# Designing a minibinder against SoxR

The target was the redox-sensitive transcriptional activator SoxR from Mycobacteriaceae.

Target sequence: MDTHELTPGEMAHRSGVAVSALHFYEREGLIHSRRTSGNQRRYARETLRRVAFIRMSQRLGIPLARIREALATLPTDRVPTSKDWAKLSAGWRQDLDDRILHLQRLRDNLTGCIGCGCLSLKTCLLTNPGDVLAEQGPGASRL

Starting binder: RSVMDLFFELMEAIDNGLNDEEELKKFAAKKMKEYGLDTSSDIGKEIKKLAIILLENYIIDKKEAQNQ

Structure prediction before any mutation:
Amino acid sequence: MDTHELTPGEMAHRSGVAVSALHFYEREGLIHSRRTSGNQRRYARETLRRVAFIRMSQRLGIPLARIREALATLPTDRVPTSKDWAKLSAGWRQDLDDRILHLQRLRDNLTGCIGCGCLSLKTCLLTNPGDVLAEQGPGASRL
Amino acid sequence: RSVMDLFFELMEAIDNGLNDEEELKKFAAKKMKEYGLDTSSDIGKEIKKLAIILLENYIIDKKEAQNQ
């Protein structure tokens, strides 16, 4: 077997994705294959690293278009180094951090709005049950 | 610090000569703890799978380079 290239079955086995996912990635321009004289796909071994990057990025919720943009920045005239790969997520960290802060502020604003009347008074009482117990009725059981 | 940073650290370690699967697993587990990631989580499992894939690809590349 030519260890420089992988068949679709070999690629799927080693990358952990189905052959249909490989075809999808190719349609989306994320990976590339060549065709044999019998019109069968062959993938360069370096495609394994591309698929690993795609899987990790998708796990994080990065849109395919951003993944494609990142992959397009890899050099085409030399073997990409680990430094080249590390650049691919530049800006993603900041984008993710900004989204985390935004969601945290949204969560905290829901809680903080209680005091300003942005939420109903009932909701305020529920989220600050003063001890809960302060209550009422049955406040009779002061346990 | 992000999961992509961890992923790239594993890639860099392999490129810098970490070529033993058990040492890679130990390194990945150590890094996951440093990043606060649960190794049994879906993300932790994916990182381990991907690290092994990267190592296997690197080993194949080195063997082919030696045959030239």

All structures and binding outcomes described here came from computation, and none was measured in an experiment.

## Binder helix 1 and the rim of the interface

The first mutant was S2D + K49N + I60L. Binder Ser2 had grazed target Arg93, Lys49 had sat near the like-charged target Arg55, and Ile60 had rested against target Arg14. Predicted affinity was essentially unchanged, so the starting design remained the parent. Asp2 lay against Arg93, Asn49 brushed Arg55, and Leu60 kept the Arg14 contact. Removing a possible repulsion brought no net gain in this combination.

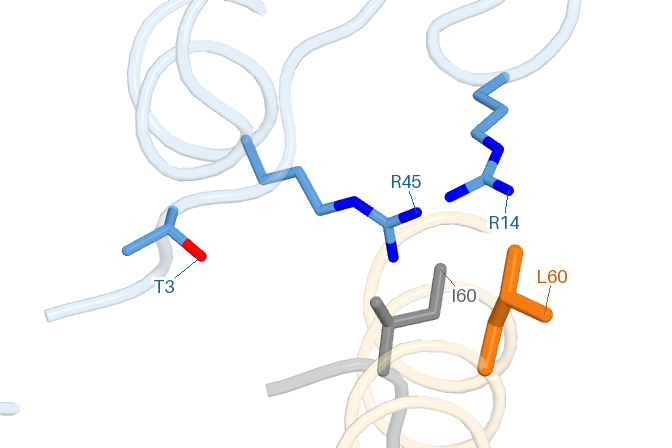
I60L near target Thr3, Arg14 and Arg45, with the old side chain gray, the new one orange and target residues blue. Only one of the repeated predictions is pictured each time, with dashes for its possible hydrogen bonds; the text goes by what most predictions agree on, which may be fewer bonds.

F8I + M11F + I60V altered binder Phe8, nestled among target Phe53, Trp85, Ala86 and Ser89, along with Met11, against target Arg49 and Trp85, and Ile60. The mutant was a much poorer predicted binder. Phe11 kept both partners, but Ile8 had no lasting hold on the target and Val60 only skimmed target Arg14 and Arg45. Isoleucine was probably too short to stand in for the ring, although the other replacements may have contributed.

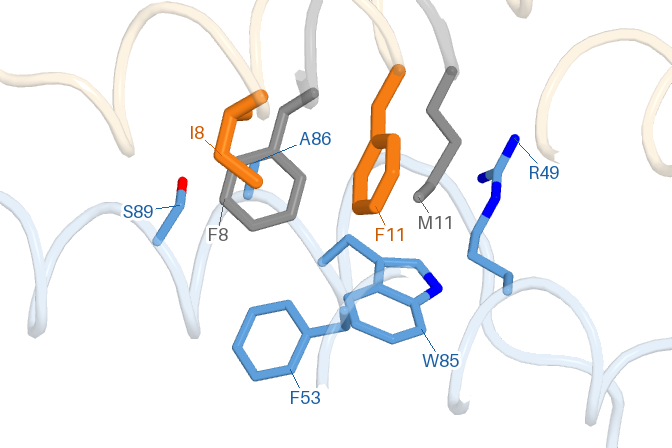
F8I + M11F with target Arg49, Phe53, Trp85, Ala86 and Ser89.

D42Y + D61Y exchanged two binder acids for aromatics. Asp42 had only just reached target Arg59, whereas Asp61 had formed a salt bridge with target Arg45. Predicted affinity fell sharply. Tyr42 remained marginal, and Tyr61 leaned on Arg45 but could not pair with its charge, a likely source of the loss.

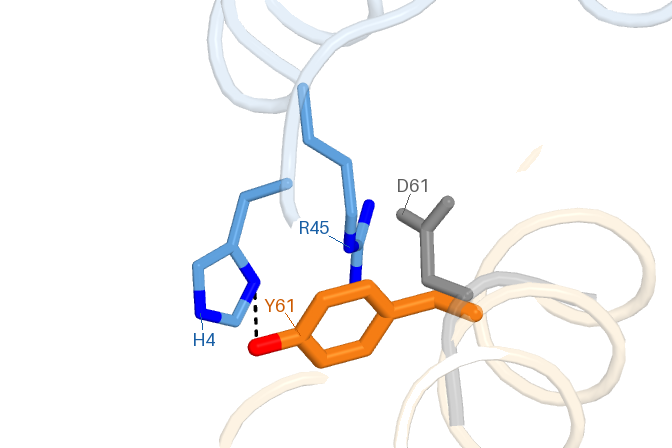
D61Y beside target His4 and Arg45, with the parent laid onto the mutant's pose.

In D15L + I60Y, the binder gave up Asp15, salt-bridged to target Arg49, and Ile60, next to target Arg14. The modelled interaction became far weaker, and the binder could not be placed reliably. Without contacts to inspect, the lost charge pair and the added bulk at position 60 were both plausible causes.

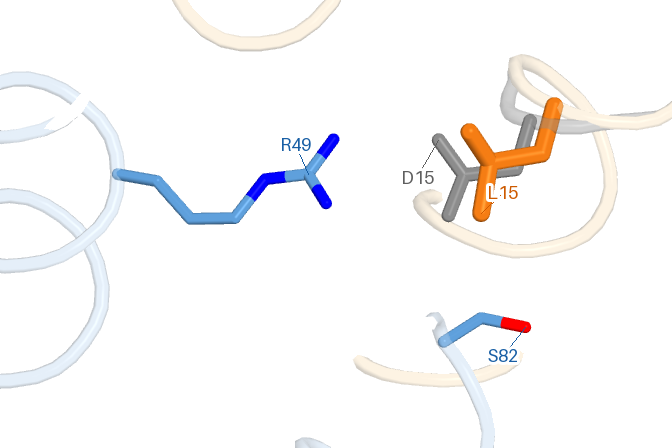
D15L near target Arg49 and Ser82, with the mutant laid onto the parent's pose.

F8T + E12N returned to binder Phe8, in its site by target Phe53 and Trp85, and also changed Glu12, which had touched target Ser82. Predicted affinity decreased greatly, leaving no trustworthy binding arrangement. A small, polar threonine would presumably leave much of the aromatic site empty, though Asn12 was not tested alone.

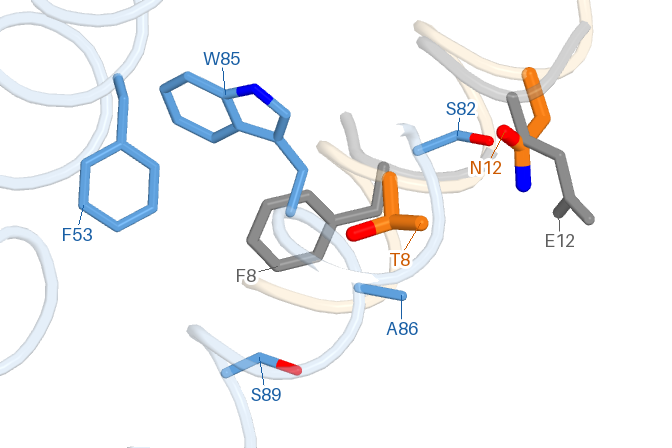
F8T + E12N with target Phe53, Ser82, Trp85, Ala86 and Ser89.

Next came M11G + I60W, replacing the binder side chains that had met target Arg49 and Trp85 (Met11) and target Arg14 (Ile60). This was a far poorer predicted binder, with an uncertain position on the target. Glycine offers no side chain and tends to destabilize helices, while tryptophan might have crowded the rim.

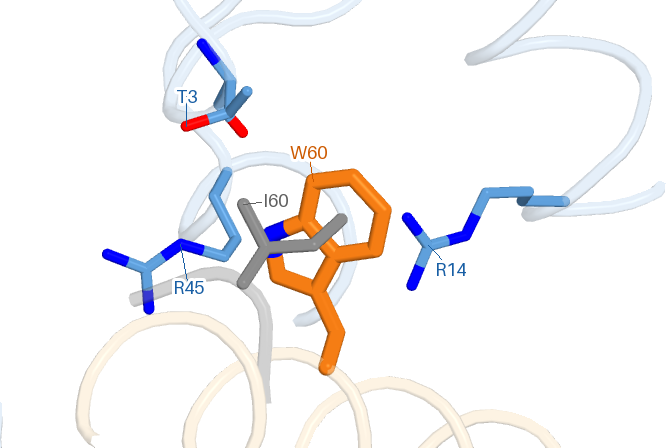
I60W near target Thr3, Arg14 and Arg45.

## The central contacts and the binder's scaffold

F8Y + S40D + I47M added a hydroxyl to the binder ring beside target Phe53 and Trp85. It also changed Ser40, a loop residue not engaged with the target, and Ile47, which had lain against target Met56. Predicted affinity rose, and this mutant became the parent. Tyr8 retained Phe53, Trp85 and Ala86 and hydrogen-bonded to the side chain and backbone of target Ser89. Met47 still met Met56, and Asp40 stayed clear. Keeping a ring probably preserved the fit, but no single replacement could be credited with the gain.

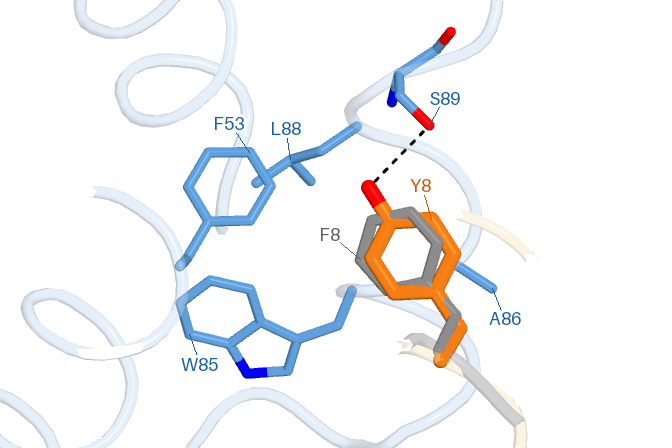
F8Y among target Phe53, Trp85, Ala86, Leu88 and Ser89.

E46N + E64T neutralized binder Glu46, salt-bridged to target Arg55 and Arg59, and Glu64, which in this parent paired with target Arg45. The modelled interaction got much weaker, and no dependable complex emerged. Losing charge pairs at both ends of binder helix 3 may have been too costly.

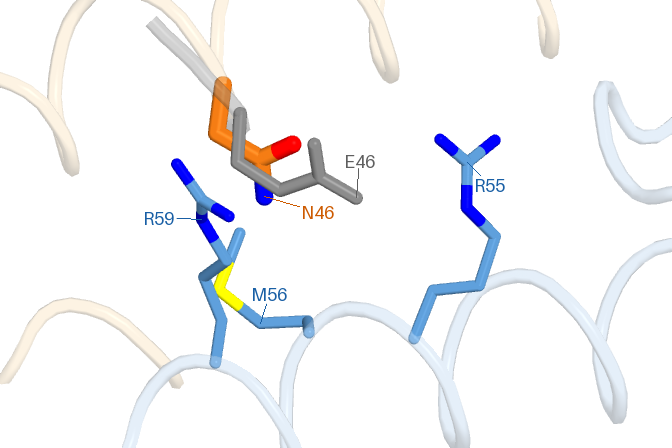
E46N beside target Arg55, Met56 and Arg59.

Y8F + K48L removed the binder hydroxyl that had bonded to target Ser89 and replaced Lys48, which had no regular target partner. Predicted affinity increased, making this the new parent, with Asp40 and Met47 retained. Phe8 again fitted against target Phe53, Trp85, Ala86 and Ser89, while Leu48 stayed out of the interface. The hydrogen bonds were evidently dispensable here. Leu48 may have steadied the binder's fold, but the contacts did not explain the gain.

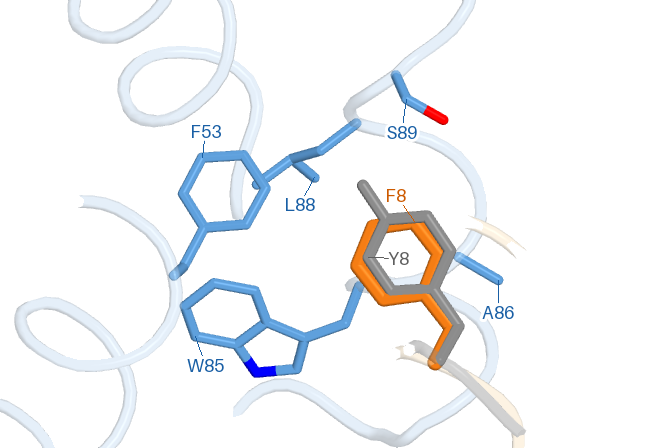
Y8F among target Phe53, Trp85, Ala86, Leu88 and Ser89.

F7S + I60Q made two greasy binder positions polar: Phe7, which had covered target Ala52 and Met56, and Ile60, beside target Arg14. Predicted affinity fell steeply, and the model found no convincing placement. Serine probably left a gap over the target's hydrophobic patch, though Gln60 could have shared the blame.

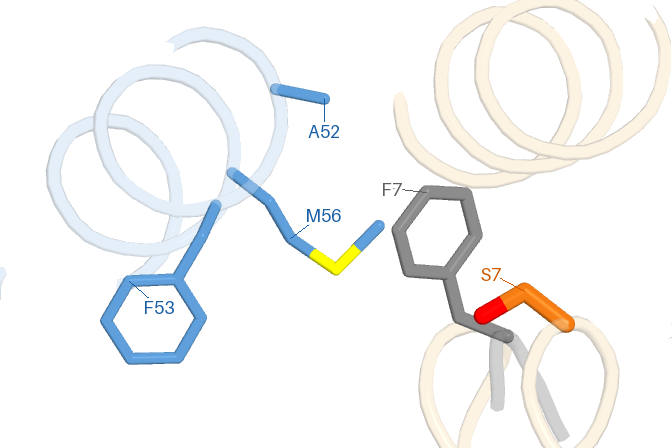
F7S with target Ala52, Phe53 and Met56.

A29L + T39K changed a residue in binder helix 2 and another in a loop, neither in sustained contact with the target. The result was a better predicted binder and was adopted as the parent. The new side chains also stayed off the target, yet binder Phe7 regained a contact with target Phe53, and the backbone of binder Asn57 gained a hydrogen bond to target Arg14. The effect was presumably indirect, perhaps through a subtle repositioning of the binding helices.

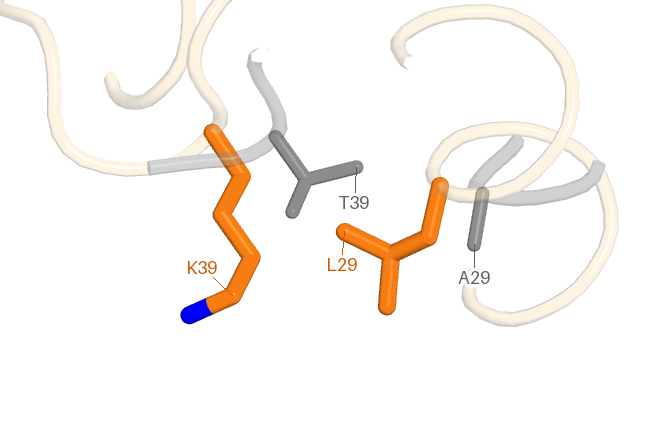
A29L + T39K, with no target residue close enough to be drawn.

## Binder helix 3 and the target's arginines

D15E + L50K + E64K lengthened binder Asp15, now linked to target Arg49 and Ser82. It also put positive charges in place of Leu50, seated on target Ala52, Arg55 and Met56, and Glu64, now only grazing target Thr3. Predicted affinity decreased sharply, and the binding geometry became unreliable. Lys50 was a natural suspect, since it would bring a charge into a largely nonpolar site beside an arginine, but its effect was not isolated.

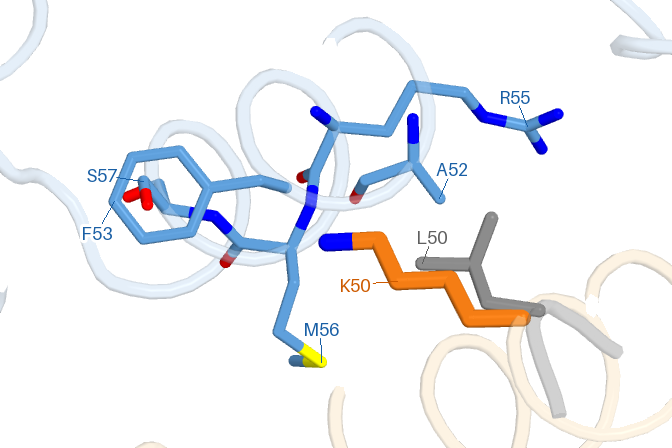
L50K with target Ala52, Phe53, Arg55, Met56 and Ser57, the mutant laid onto the parent's pose.

M11Q + D42Q + L50W revisited binder Met11, against target Arg49 and Trp85, Asp42, at the fringe of target Arg59, and Leu50, over target Ala52 and Met56. The modelled interaction grew far weaker, with no credible docked arrangement. Tryptophan may have been too large for a space that suited leucine, and glutamine too polar to replace methionine against Trp85.

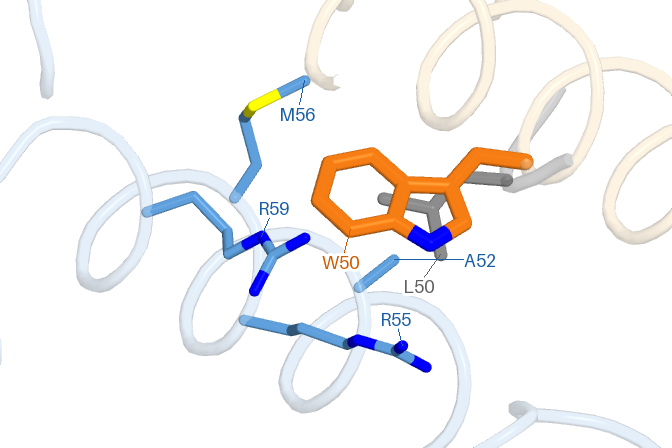
L50W beside target Ala52, Arg55, Met56 and Arg59.

E46F + N57A + I60E involved three residues of binder helix 3. Glu46 had bridged target Arg55 and Arg59, Asn57 had hydrogen-bonded to target Arg14 and touched target Leu48, and Ile60 had adjoined Arg14. The mutant was a poorer predicted binder. Phe46 lay across target Arg55, Met56 and Arg59, but Ala57 and Glu60 made only glancing contacts, and binder Phe7 lost target Phe53. The new packing apparently did not compensate for a looser grip around Arg14 and the missing salt bridges.

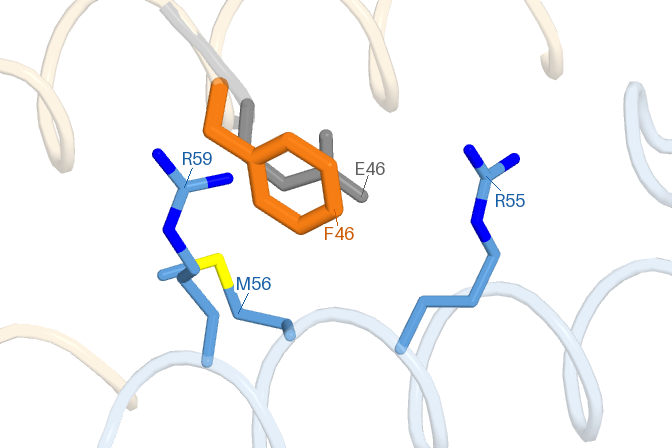
E46F with target Arg55, Met56 and Arg59.

E46Q + Q68Y swapped binder Glu46, the partner of target Arg55 and Arg59, for its neutral amide and changed the terminal Gln68, which had been free of the target. Predicted affinity held about level, and the parent was kept. Gln46 rested on Arg59 without salt bridges, Tyr68 remained unengaged, and binder Phe7 again lost target Phe53. The charge at position 46 therefore seemed nonessential. The earlier loss with E46N + E64T may instead have reflected asparagine's shorter reach or the change at position 64.

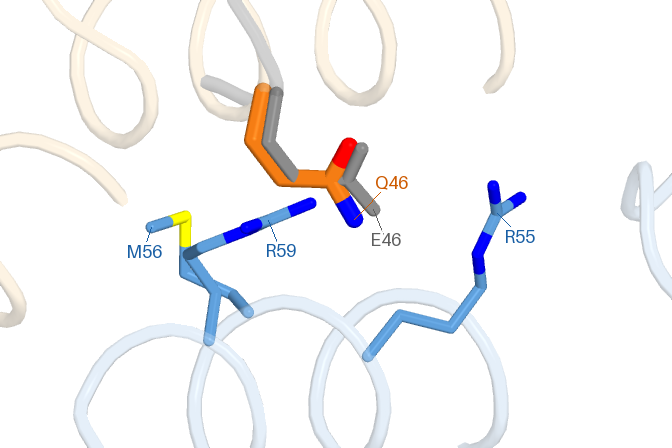
E46Q with target Arg55, Met56 and Arg59.

D15L + D61L put leucines in place of binder Asp15, bonded to target Arg49 and Ser82, and Asp61, now salt-bridged to target Arg14 and Arg45. Predicted affinity fell drastically, and the model could not settle on a complex. Leucine is similar in shape to aspartate but cannot pair with arginine, which suggested that at least one of these charges mattered.

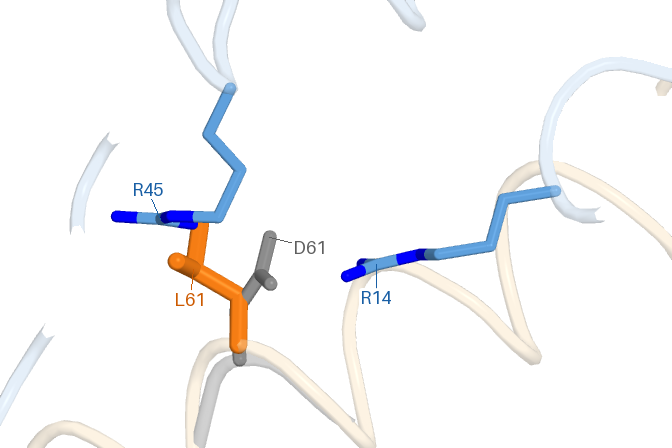
D61L near target Arg14 and Arg45, with the mutant laid onto the parent's pose.

E12D + I43D shortened binder Glu12, next to target Ser82, and introduced an acid at Ile43, which had touched target Arg59 and Leu60. The modelled interaction became much weaker. Asp12 hydrogen-bonded to Ser82 and Asp43 formed a salt bridge with Arg59, but position 43 no longer reached Leu60. Binder Glu46 lost its own bridge to Arg59, and Asn57 its backbone bond to target Arg14. The new polar contacts probably displaced existing ones while sacrificing hydrophobic packing.

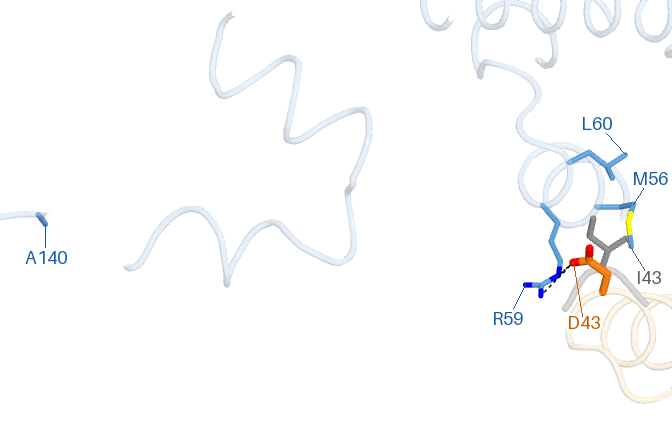
I43D among target Met56, Arg59, Leu60 and Ala140.

## The interface as a whole

The best design carried A29L + T39K + S40D + I47M + K48L and was a far better predicted binder than the start, with a confidently modelled interface. Of its replacements, only Met47 directly contacted the target.

Final binder: RSVMDLFFELMEAIDNGLNDEEELKKFALKKMKEYGLDKDSDIGKEMLKLAIILLENYIIDKKEAQNQ

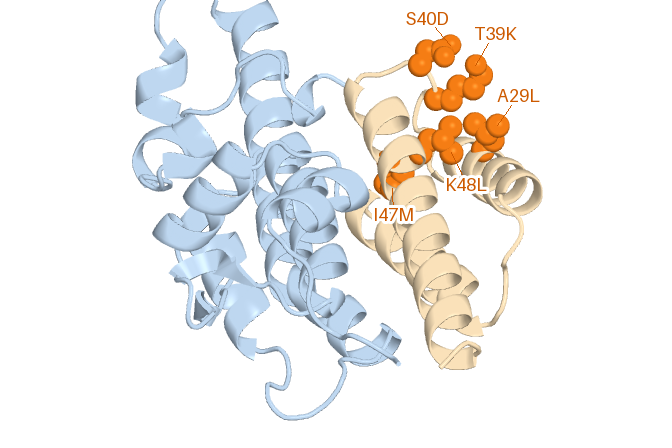
The final complex, with the target pale blue, the binder pale orange and side chains that differ from the start as orange spheres.

The predictions favored a hydrophobic center flanked by polar partners for the target's arginines, although most of the evidence came from combined replacements. On binder helix 1, they favored an aromatic at position 8, phenylalanine or tyrosine, against target Phe53 and Trp85, with Phe7 and Met11 alongside. Binder Val3 and Met4, never varied, extended this surface toward target Leu60 and Trp92. On helix 3, medium-sized nonpolar side chains at positions 43, 47, 50 and 54 covered the target from Arg49 to Leu60.

Around that center, the predictions favored binder Asp15 for target Arg49, Asp61 for target Arg14 and Arg45, and Asn57 for hydrogen bonding to Arg14. Binder position 46 accepted glutamate or glutamine, and position 60 isoleucine or leucine. The changes to avoid were small or polar residues in the center, a charge at binder position 43 or 50, an oversized ring at 50 or 60, and loss of the aspartates at 15 and 61. Extra polar bonds did not guarantee higher predicted affinity, whereas scaffold replacements away from the target could raise it.